Mutations at the interface of a minibinder against a bacterial NIPSNAP family protein

A helical leucine, lodged among phenylalanine and leucine side chains of the binder, was the most distinctive residue of the site on the target, a bacterial NIPSNAP family protein. The binder was a helical minibinder of 76 residues. All structures and binding outcomes described here were computational estimates, and none was measured.

Target sequence: MIYEMRTYDVKPGLLAAYLKLFNDVGMPERKPYNNLVGFWFTEFGPLNQVIHIWKWDSLDQRTLLRAELMQNPKWTNNFLPLAMPMLNKMTSVILNPAQFSPLQ

Starting binder sequence: MSDEDLEALSDEELLEAAAAVFRELAEMFGISAETVADIIEALRRTMEEGEDADEWRRYIREAYEAFAELVEERRR

Structure prediction before any mutation:
């Protein structure tokens, strides 16, 4: 397994709206992939961030399944156009589990 | 609405303008009325609790402009 950690800086004042939008509009389209590890938002430290981790069998699988997602009109035409204006910055990193990690 | 017009709005008027455009888009997309109402209420609550009014206004204005462009595009 590989893991992808995505960190989004949400525009100040829009965090609650973004979380509701993702919950009600975005997640139903992500749910069939069954690969969300966790979705968090910050309370202390850097404010107005969401951090979410997704598991993938491989980078090749990630490429294939994200291409499918980007062909889903509920994702590309409904979710993304409403979500993207709420964000300032997005980052993504690919993670490999350490030997002692409970998630392998 | 022009950048100059948006800058002249009060915080409440700016929020209402952004919420109106967001509501129109969300309803065009068939998003449930409950979801739309919850999102607009979340926007209002964060305005009332806002820490930096100038930064908040800039970001709401940017969101309004993005949503307004999409409404115009969809109605073509």
């Amino acid at each position: 397994m590989i893991y992808e950690m995505r960190t989004y800086d949400v525009k100040p004042g829009l965090l609650a709206a973004y979380l509701k939008l993702f919950n009600d509009v975005g997640m139903p389209e992500r749910k069939p992939y069954n690969n969300l590890v966790g979705f968090w938002f910050t309370e202390f430290g850097p404010l107005n961030q969401v951090i979410h981790i997704w598991k993938w069998d491989s980078l090749d699988q990630r490429t294939l399944l994200r291409a499918e997602l980007m062909q889903n009109p509920k994702w590309t035409n409904n979710f993304l156009p409403l979500a993207m204006p709420m964000l300032n910055k997005m980052t993504s990193v690919i993670l490999n589990p350490a030997q002692f990690s409970p998630l392998q | 609405m022009s950048d100059e017009d948006l800058e002249a709005l009060s915080d409440e008027e700016l929020l209402e303008a952004a919420a109106a455009v967001f509501r129109e888009l969300a309803e065009m997309f068939g998003i449930s009325a409950e979801t739309v109402a919850d999102i607009i209420e979340a926007l209002r609550r964060t305005m009332e609790e806002g820490e930096d009014a100038d930064e908040w206004r800039r970001y709401i204005r940017e969101a309004y402009e993005a949503f307004a462009e999409l409404v115009e595009e969809r109605r073509r």

That leucine, target Leu82, met binder Phe22, Leu25 and Phe29 from helix 2 and Phe67 from helix 4. Binder helix 3 ran along the target from Gly13 to Asp24, while helix 4 crossed target Pro81 and Pro85 and reached the loop bearing target Lys11. Each candidate was made by mutating the working design, meaning the best binder so far, and was compared with it.

1. Thr46 to Val, in helix 3, was expected to reduce affinity sharply. The threonine had rested against target Gly13 and formed a hydrogen bond with its backbone, whereas the valine candidate could not be placed reliably on the target. Valine has nearly the same shape but no hydroxyl, which pointed to the lost hydrogen bond as the likely cause.

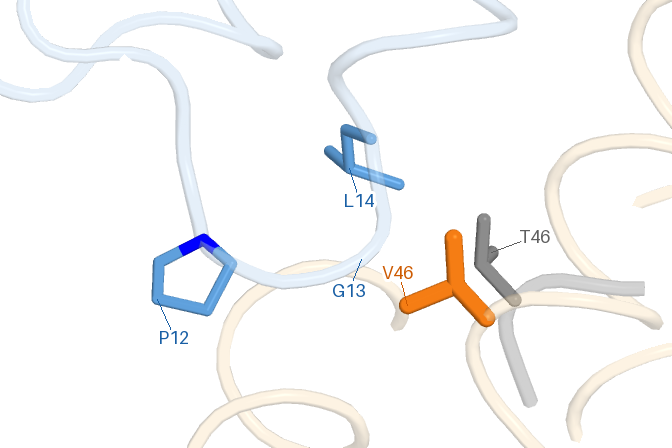
Thr46 to Val is overlaid on the earlier design's pose, with the old side chain in gray, the new one in orange, and target Pro12, Gly13 and Leu14 in blue. Dashes in these pictures mark polar contacts in a single prediction; the text counts only contacts that most of the models share.

2. Asp38 to Ser, also in helix 3, brought a large drop in expected affinity. The aspartate had lain against target Lys20 and formed a salt bridge with it. Serine is shorter and uncharged, so the loss of that pairing probably explained the result, although the new complex was too uncertain to inspect.

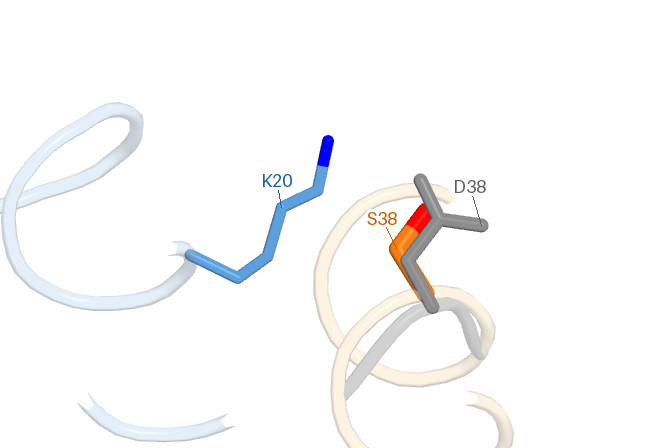
Asp38 to Ser is shown beside target Lys20.

3. Leu43 to Lys in helix 3, combined with Tyr59 to His in helix 4, was expected to reduce affinity greatly. The leucine had covered target Leu14 and Ala17, and the tyrosine had touched target Lys11, Pro12 and Asn88, with a hydrogen bond to the last. No dependable binding mode emerged. Placing a charge on a nonpolar patch was a plausible cause, but the effects of the two mutations could not be separated.

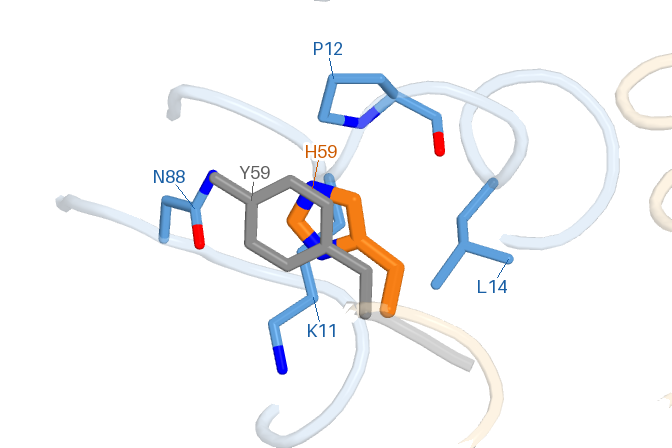
Tyr59 to His is overlaid on the earlier design's pose, near target Lys11, Pro12, Leu14 and Asn88.

4. With Ile39 to Ser, in the middle of helix 3, predicted affinity fell steeply. The isoleucine had fitted against target Lys20 and Leu21, and without it the binder's position became uncertain. A small polar side chain presumably could not cover the target leucine and the hydrocarbon stem of the lysine.

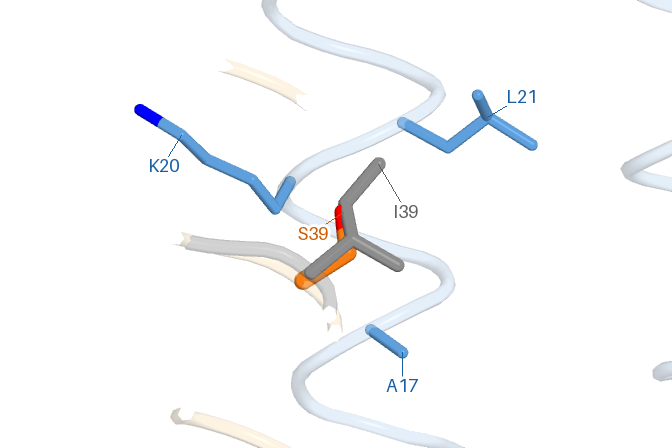
Ile39 to Ser is shown with target Ala17, Lys20 and Leu21.

5. Ile39 to Tyr and Leu43 to Ile, a turn apart on helix 3, were together expected to reduce affinity severely. The original pair had lined a strip formed by target Leu14, Ala17, Lys20 and Leu21. The bulky ring may have crowded this strip, or the β-branched isoleucine may have fitted it poorly, but there was no trustworthy model to distinguish these possibilities.

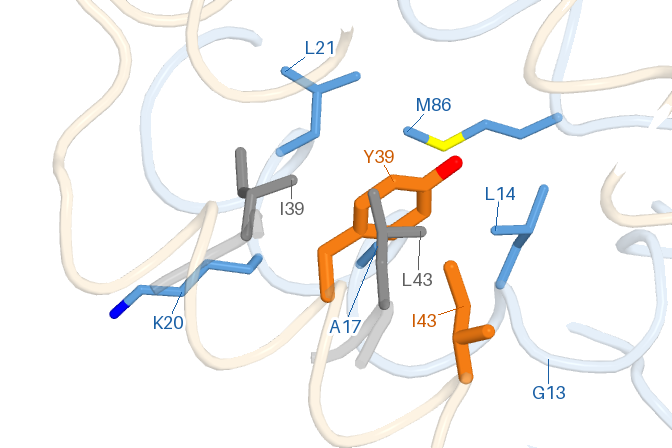
Ile39 to Tyr and Leu43 to Ile appear with target Gly13, Leu14, Ala17, Lys20, Leu21 and Met86.

6. The candidate carrying Phe29 to Tyr in helix 2 and Ala42 to His in helix 3 had lower expected affinity. The phenylalanine had contacted target Asn77, Asn78 and Leu82, while the alanine sat against target Ala16 and Ala17. Both mutations added size and polarity where the surfaces already met. Either could have disturbed the fit, and the new contacts could not be established.

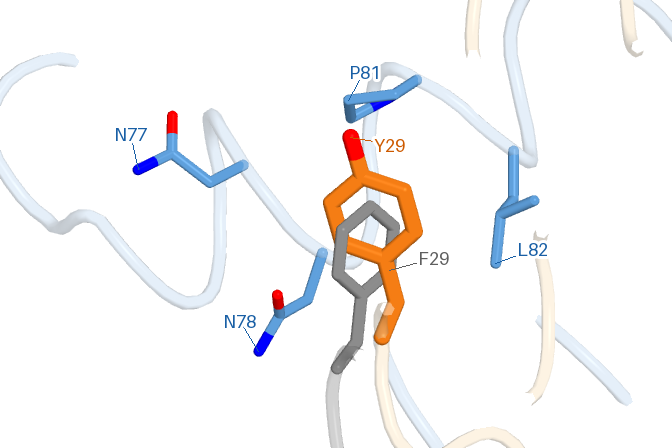
Phe29 to Tyr is shown among target Asn77, Asn78, Pro81 and Leu82.

7. Glu62 to Ala and Ala63 to Met, neighbors in helix 4, were expected to reduce affinity by a wide margin. The glutamate had formed a salt bridge with target Lys11, and the original alanine had only grazed target Pro85. The candidate had no well-defined placement. Removal of the charge, crowding by the methionine, or both could have been responsible.

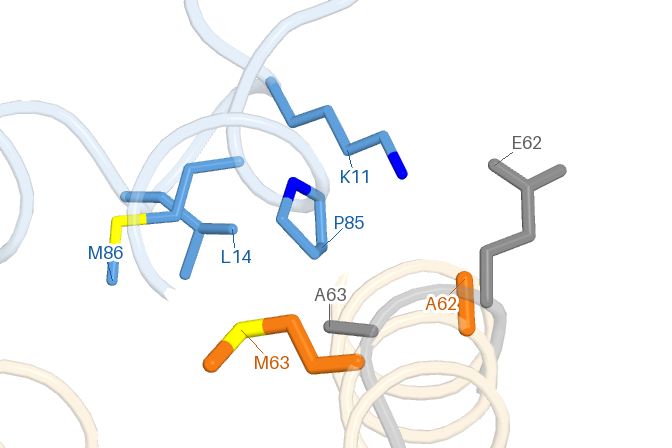
Glu62 to Ala and Ala63 to Met appear with target Lys11, Leu14, Pro85 and Met86.

8. Leu70 to Gln, toward the end of helix 4, was expected to enhance affinity. Like the leucine, the glutamine leaned on target Pro81, but it also formed a hydrogen bond with that residue's backbone. Binder Phe29 gained a contact with the same proline. Glutamine probably suited this spot because its methylene groups preserved the packing while its amide could donate to a backbone carbonyl. This candidate became the working design.

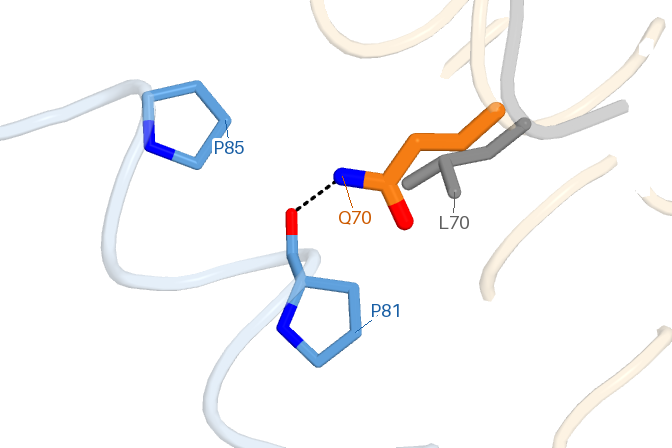
Leu70 to Gln is shown beside target Pro81 and Pro85.

9. For Phe29 to Arg, in helix 2, the prediction was a large reduction in affinity. In the working design, the ring lay against target Asn78, Pro81 and Leu82, and the residue's backbone formed a hydrogen bond with that asparagine. The arginine candidate yielded no convincing complex. A flexible, charged side chain was probably a poor substitute on this largely nonpolar surface, at least in this version of the binder.

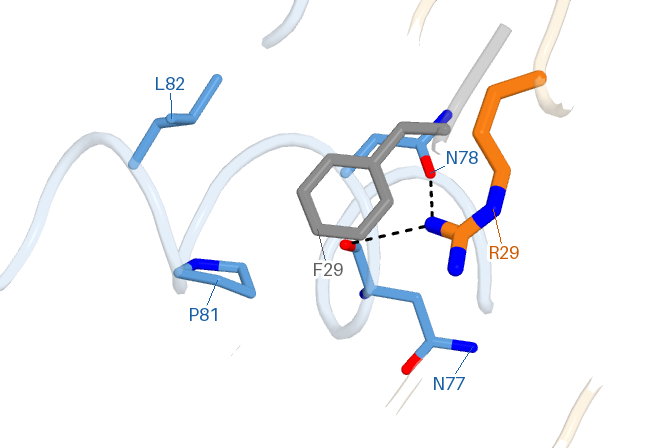
Phe29 to Arg is shown with target Asn77, Asn78, Pro81 and Leu82.

10. Phe67 to Tyr, in helix 4, was expected to reduce affinity substantially. The ring kept its contacts with target Leu82 and Pro85, and the tyrosine added a hydrogen bond to the backbone of that leucine. Elsewhere, however, binder Tyr59 lost both its packing and its hydrogen bond with target Asn88. Accommodating the hydroxyl may have shifted helix 4 at a cost greater than the new bond repaid.

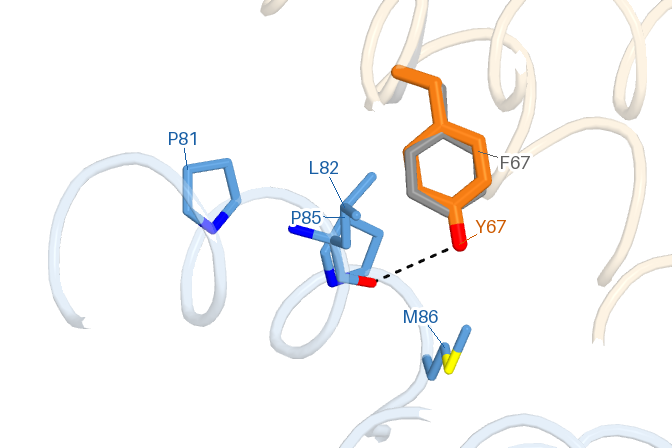
Phe67 to Tyr is shown among target Pro81, Leu82, Pro85 and Met86.

11. Tyr59 to Val, earlier in helix 4, enhanced the predicted affinity. The valine gave up the tyrosine's contacts with target Pro12 and Asn88, including the hydrogen bond, but stayed against target Lys11 and reached target Leu14. Binder Glu55 now touched target Pro12. The smaller side chain may have let the helix settle against the target loop, and the bond to target Asn88 appeared dispensable. Val59 joined Gln70 in the working design.

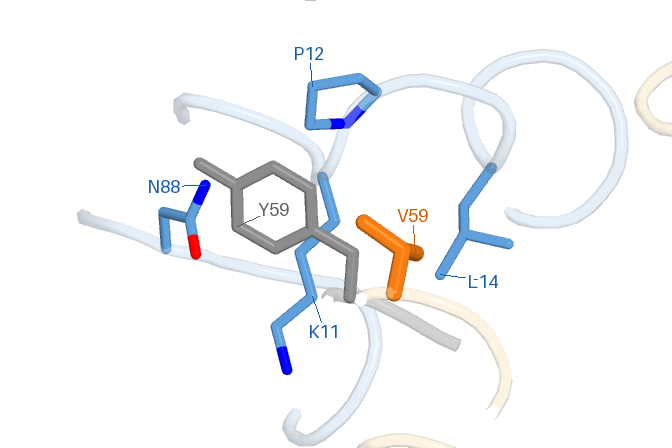
Tyr59 to Val appears with target Lys11, Pro12, Leu14 and Asn88.

12. Phe67 to Tyr, now made in the design containing Val59, was again expected to reduce affinity greatly. As before, the tyrosine retained contact with target Leu82 and Pro85 and bonded to the leucine's backbone. This time binder Gln70 lost its hydrogen bond to target Pro81, and binder Glu55 parted from target Pro12. Losses elsewhere in both backgrounds suggested that the hydroxyl could not be housed without disturbing the rest of helix 4.

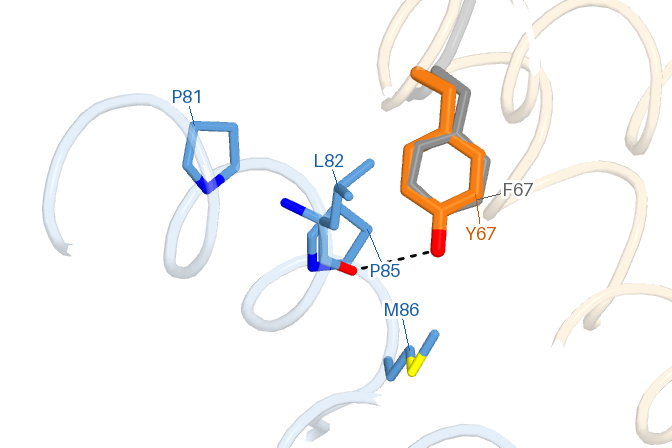
Phe67 to Tyr is drawn with target Pro81, Leu82, Pro85 and Met86.

13. When Val59 to Ile was paired with Arg74 to Phe, both in helix 4, expected affinity dropped far below that of the working design. The valine had contacted target Lys11 and Leu14, while the arginine had only brushed target Asn77 and Pro81. The candidate's arrangement on the target was unresolved, and the earlier contacts did not explain so large an effect or identify the mutation behind it.

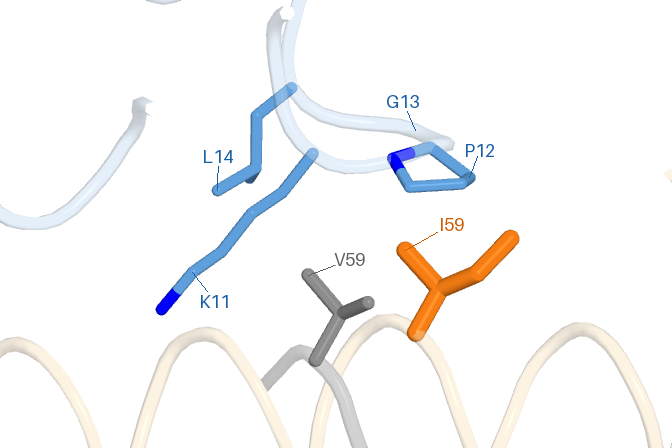
Val59 to Ile is shown near target Lys11, Pro12, Gly13 and Leu14.

14. Leu43 to Met in helix 3, together with Val59 to Ser in helix 4, was expected to enhance affinity. In the working design the leucine touched only target Ala17, whereas the methionine also reached target Leu14. The serine kept the valine's contacts with target Lys11 and Leu14 and added a hydrogen bond to the backbone of target Pro12. Binder Glu62 gained packing against target Lys11, while binder Phe29 lost a contact with target Asn77. The methionine's flexible reach and the serine's hydroxyl could each have helped, but neither was tested alone. Both were carried forward.

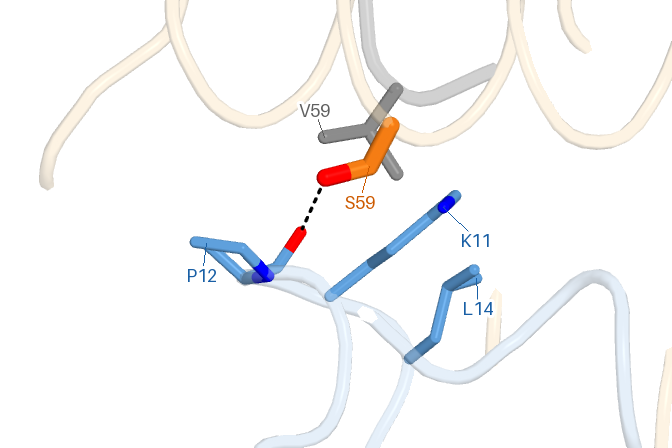
Val59 to Ser is shown beside target Lys11, Pro12 and Leu14.

15. Phe29 to Arg in helix 2, with Glu51 to Val in the loop after helix 3, left expected affinity essentially unchanged. The arginine lost the ring's contacts with target Pro81 and Leu82, kept the packing and backbone hydrogen bond with target Asn78, and bonded to the backbone of target Asn77. The valine skimmed target Gly13, where the glutamate had made no consistent contact. The new bond may have offset the lost packing, but the contrast with candidate 9 could have arisen from Val51 or from the intervening changes at binder positions 43 and 59. Neither mutation was kept.

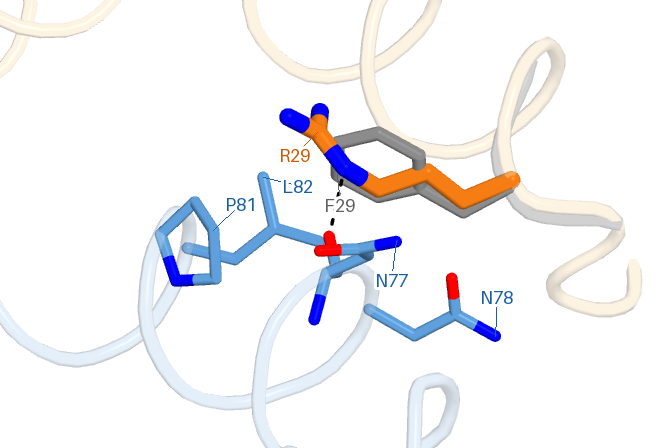
Phe29 to Arg is drawn among target Asn77, Asn78, Pro81 and Leu82.

16. Ile39 to Val in helix 3 and Glu51 to Val in the following loop were expected to have little net effect on affinity. Val39 touched target Ala17, Lys20 and Leu21 just as the isoleucine had, and Val51 added a contact with target Gly13. A slightly smaller aliphatic side chain therefore seemed acceptable at position 39, although opposing effects of the two mutations could have cancelled. The working design was retained.

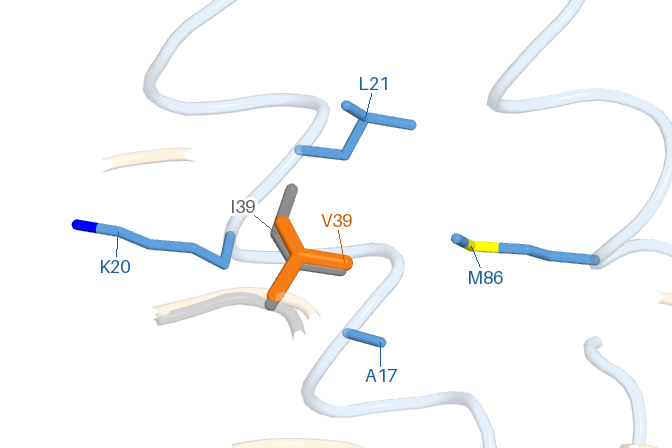
Ile39 to Val appears with target Ala17, Lys20, Leu21 and Met86.

The best design overall was candidate 14, which differed from the start by Leu43 to Met, Tyr59 to Ser and Leu70 to Gln. Its interface was modelled with confidence, and its expected affinity was far higher than that of the starting binder.

Final binder sequence: MSDEDLEALSDEELLEAAAAVFRELAEMFGISAETVADIIEAMRRTMEEGEDADEWRRSIREAYEAFAEQVEERRR

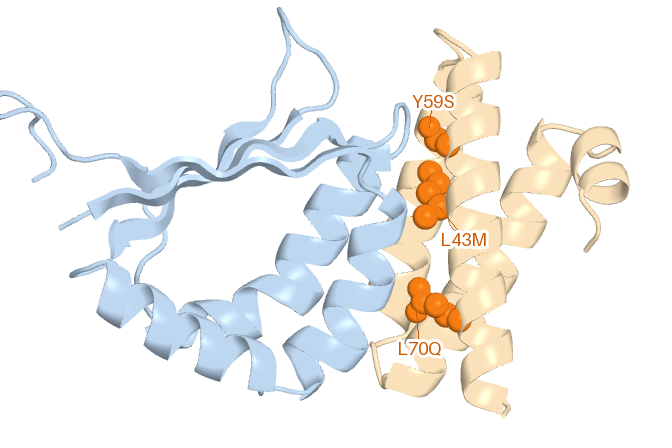
The whole final complex is shown with the target in pale blue, the binder in pale orange, and the side chains that differ from the start (Met43, Ser59 and Gln70) as orange spheres.

Overall, the predictions favored a nonpolar center bordered by hydrogen bonds to the target backbone. On binder helix 3, this meant isoleucine or perhaps valine at position 39 and methionine or leucine at 43, covering target Leu14, Ala17 and Leu21. Around target Leu82, they favored phenylalanine over tyrosine at binder position 67, and phenylalanine was the most dependable choice at 29. Binder Phe22, Leu25, Ile31, Thr35 and Ala66 also lined the interface but were never varied.

At the borders, the preferred binder residues were Thr46, Gln70 and a small side chain at 59, either valine or, alongside Met43, serine. The threonine, glutamine and serine bonded to the backbone of target Gly13, Pro81 and Pro12, respectively. The predictions also favored keeping binder Asp38 opposite target Lys20 and, less certainly, binder Glu62 opposite target Lys11. They argued against removing the binder's hydroxyl at 46 or charge at 38, placing a small polar residue at 39, or adding a hydroxyl at 67. On the weaker evidence of paired mutations, they also disfavored a charge at 43 and bulky rings at 39 or 42. New hydrogen bonds accompanied gains in predicted affinity only where the surrounding interface stayed largely intact.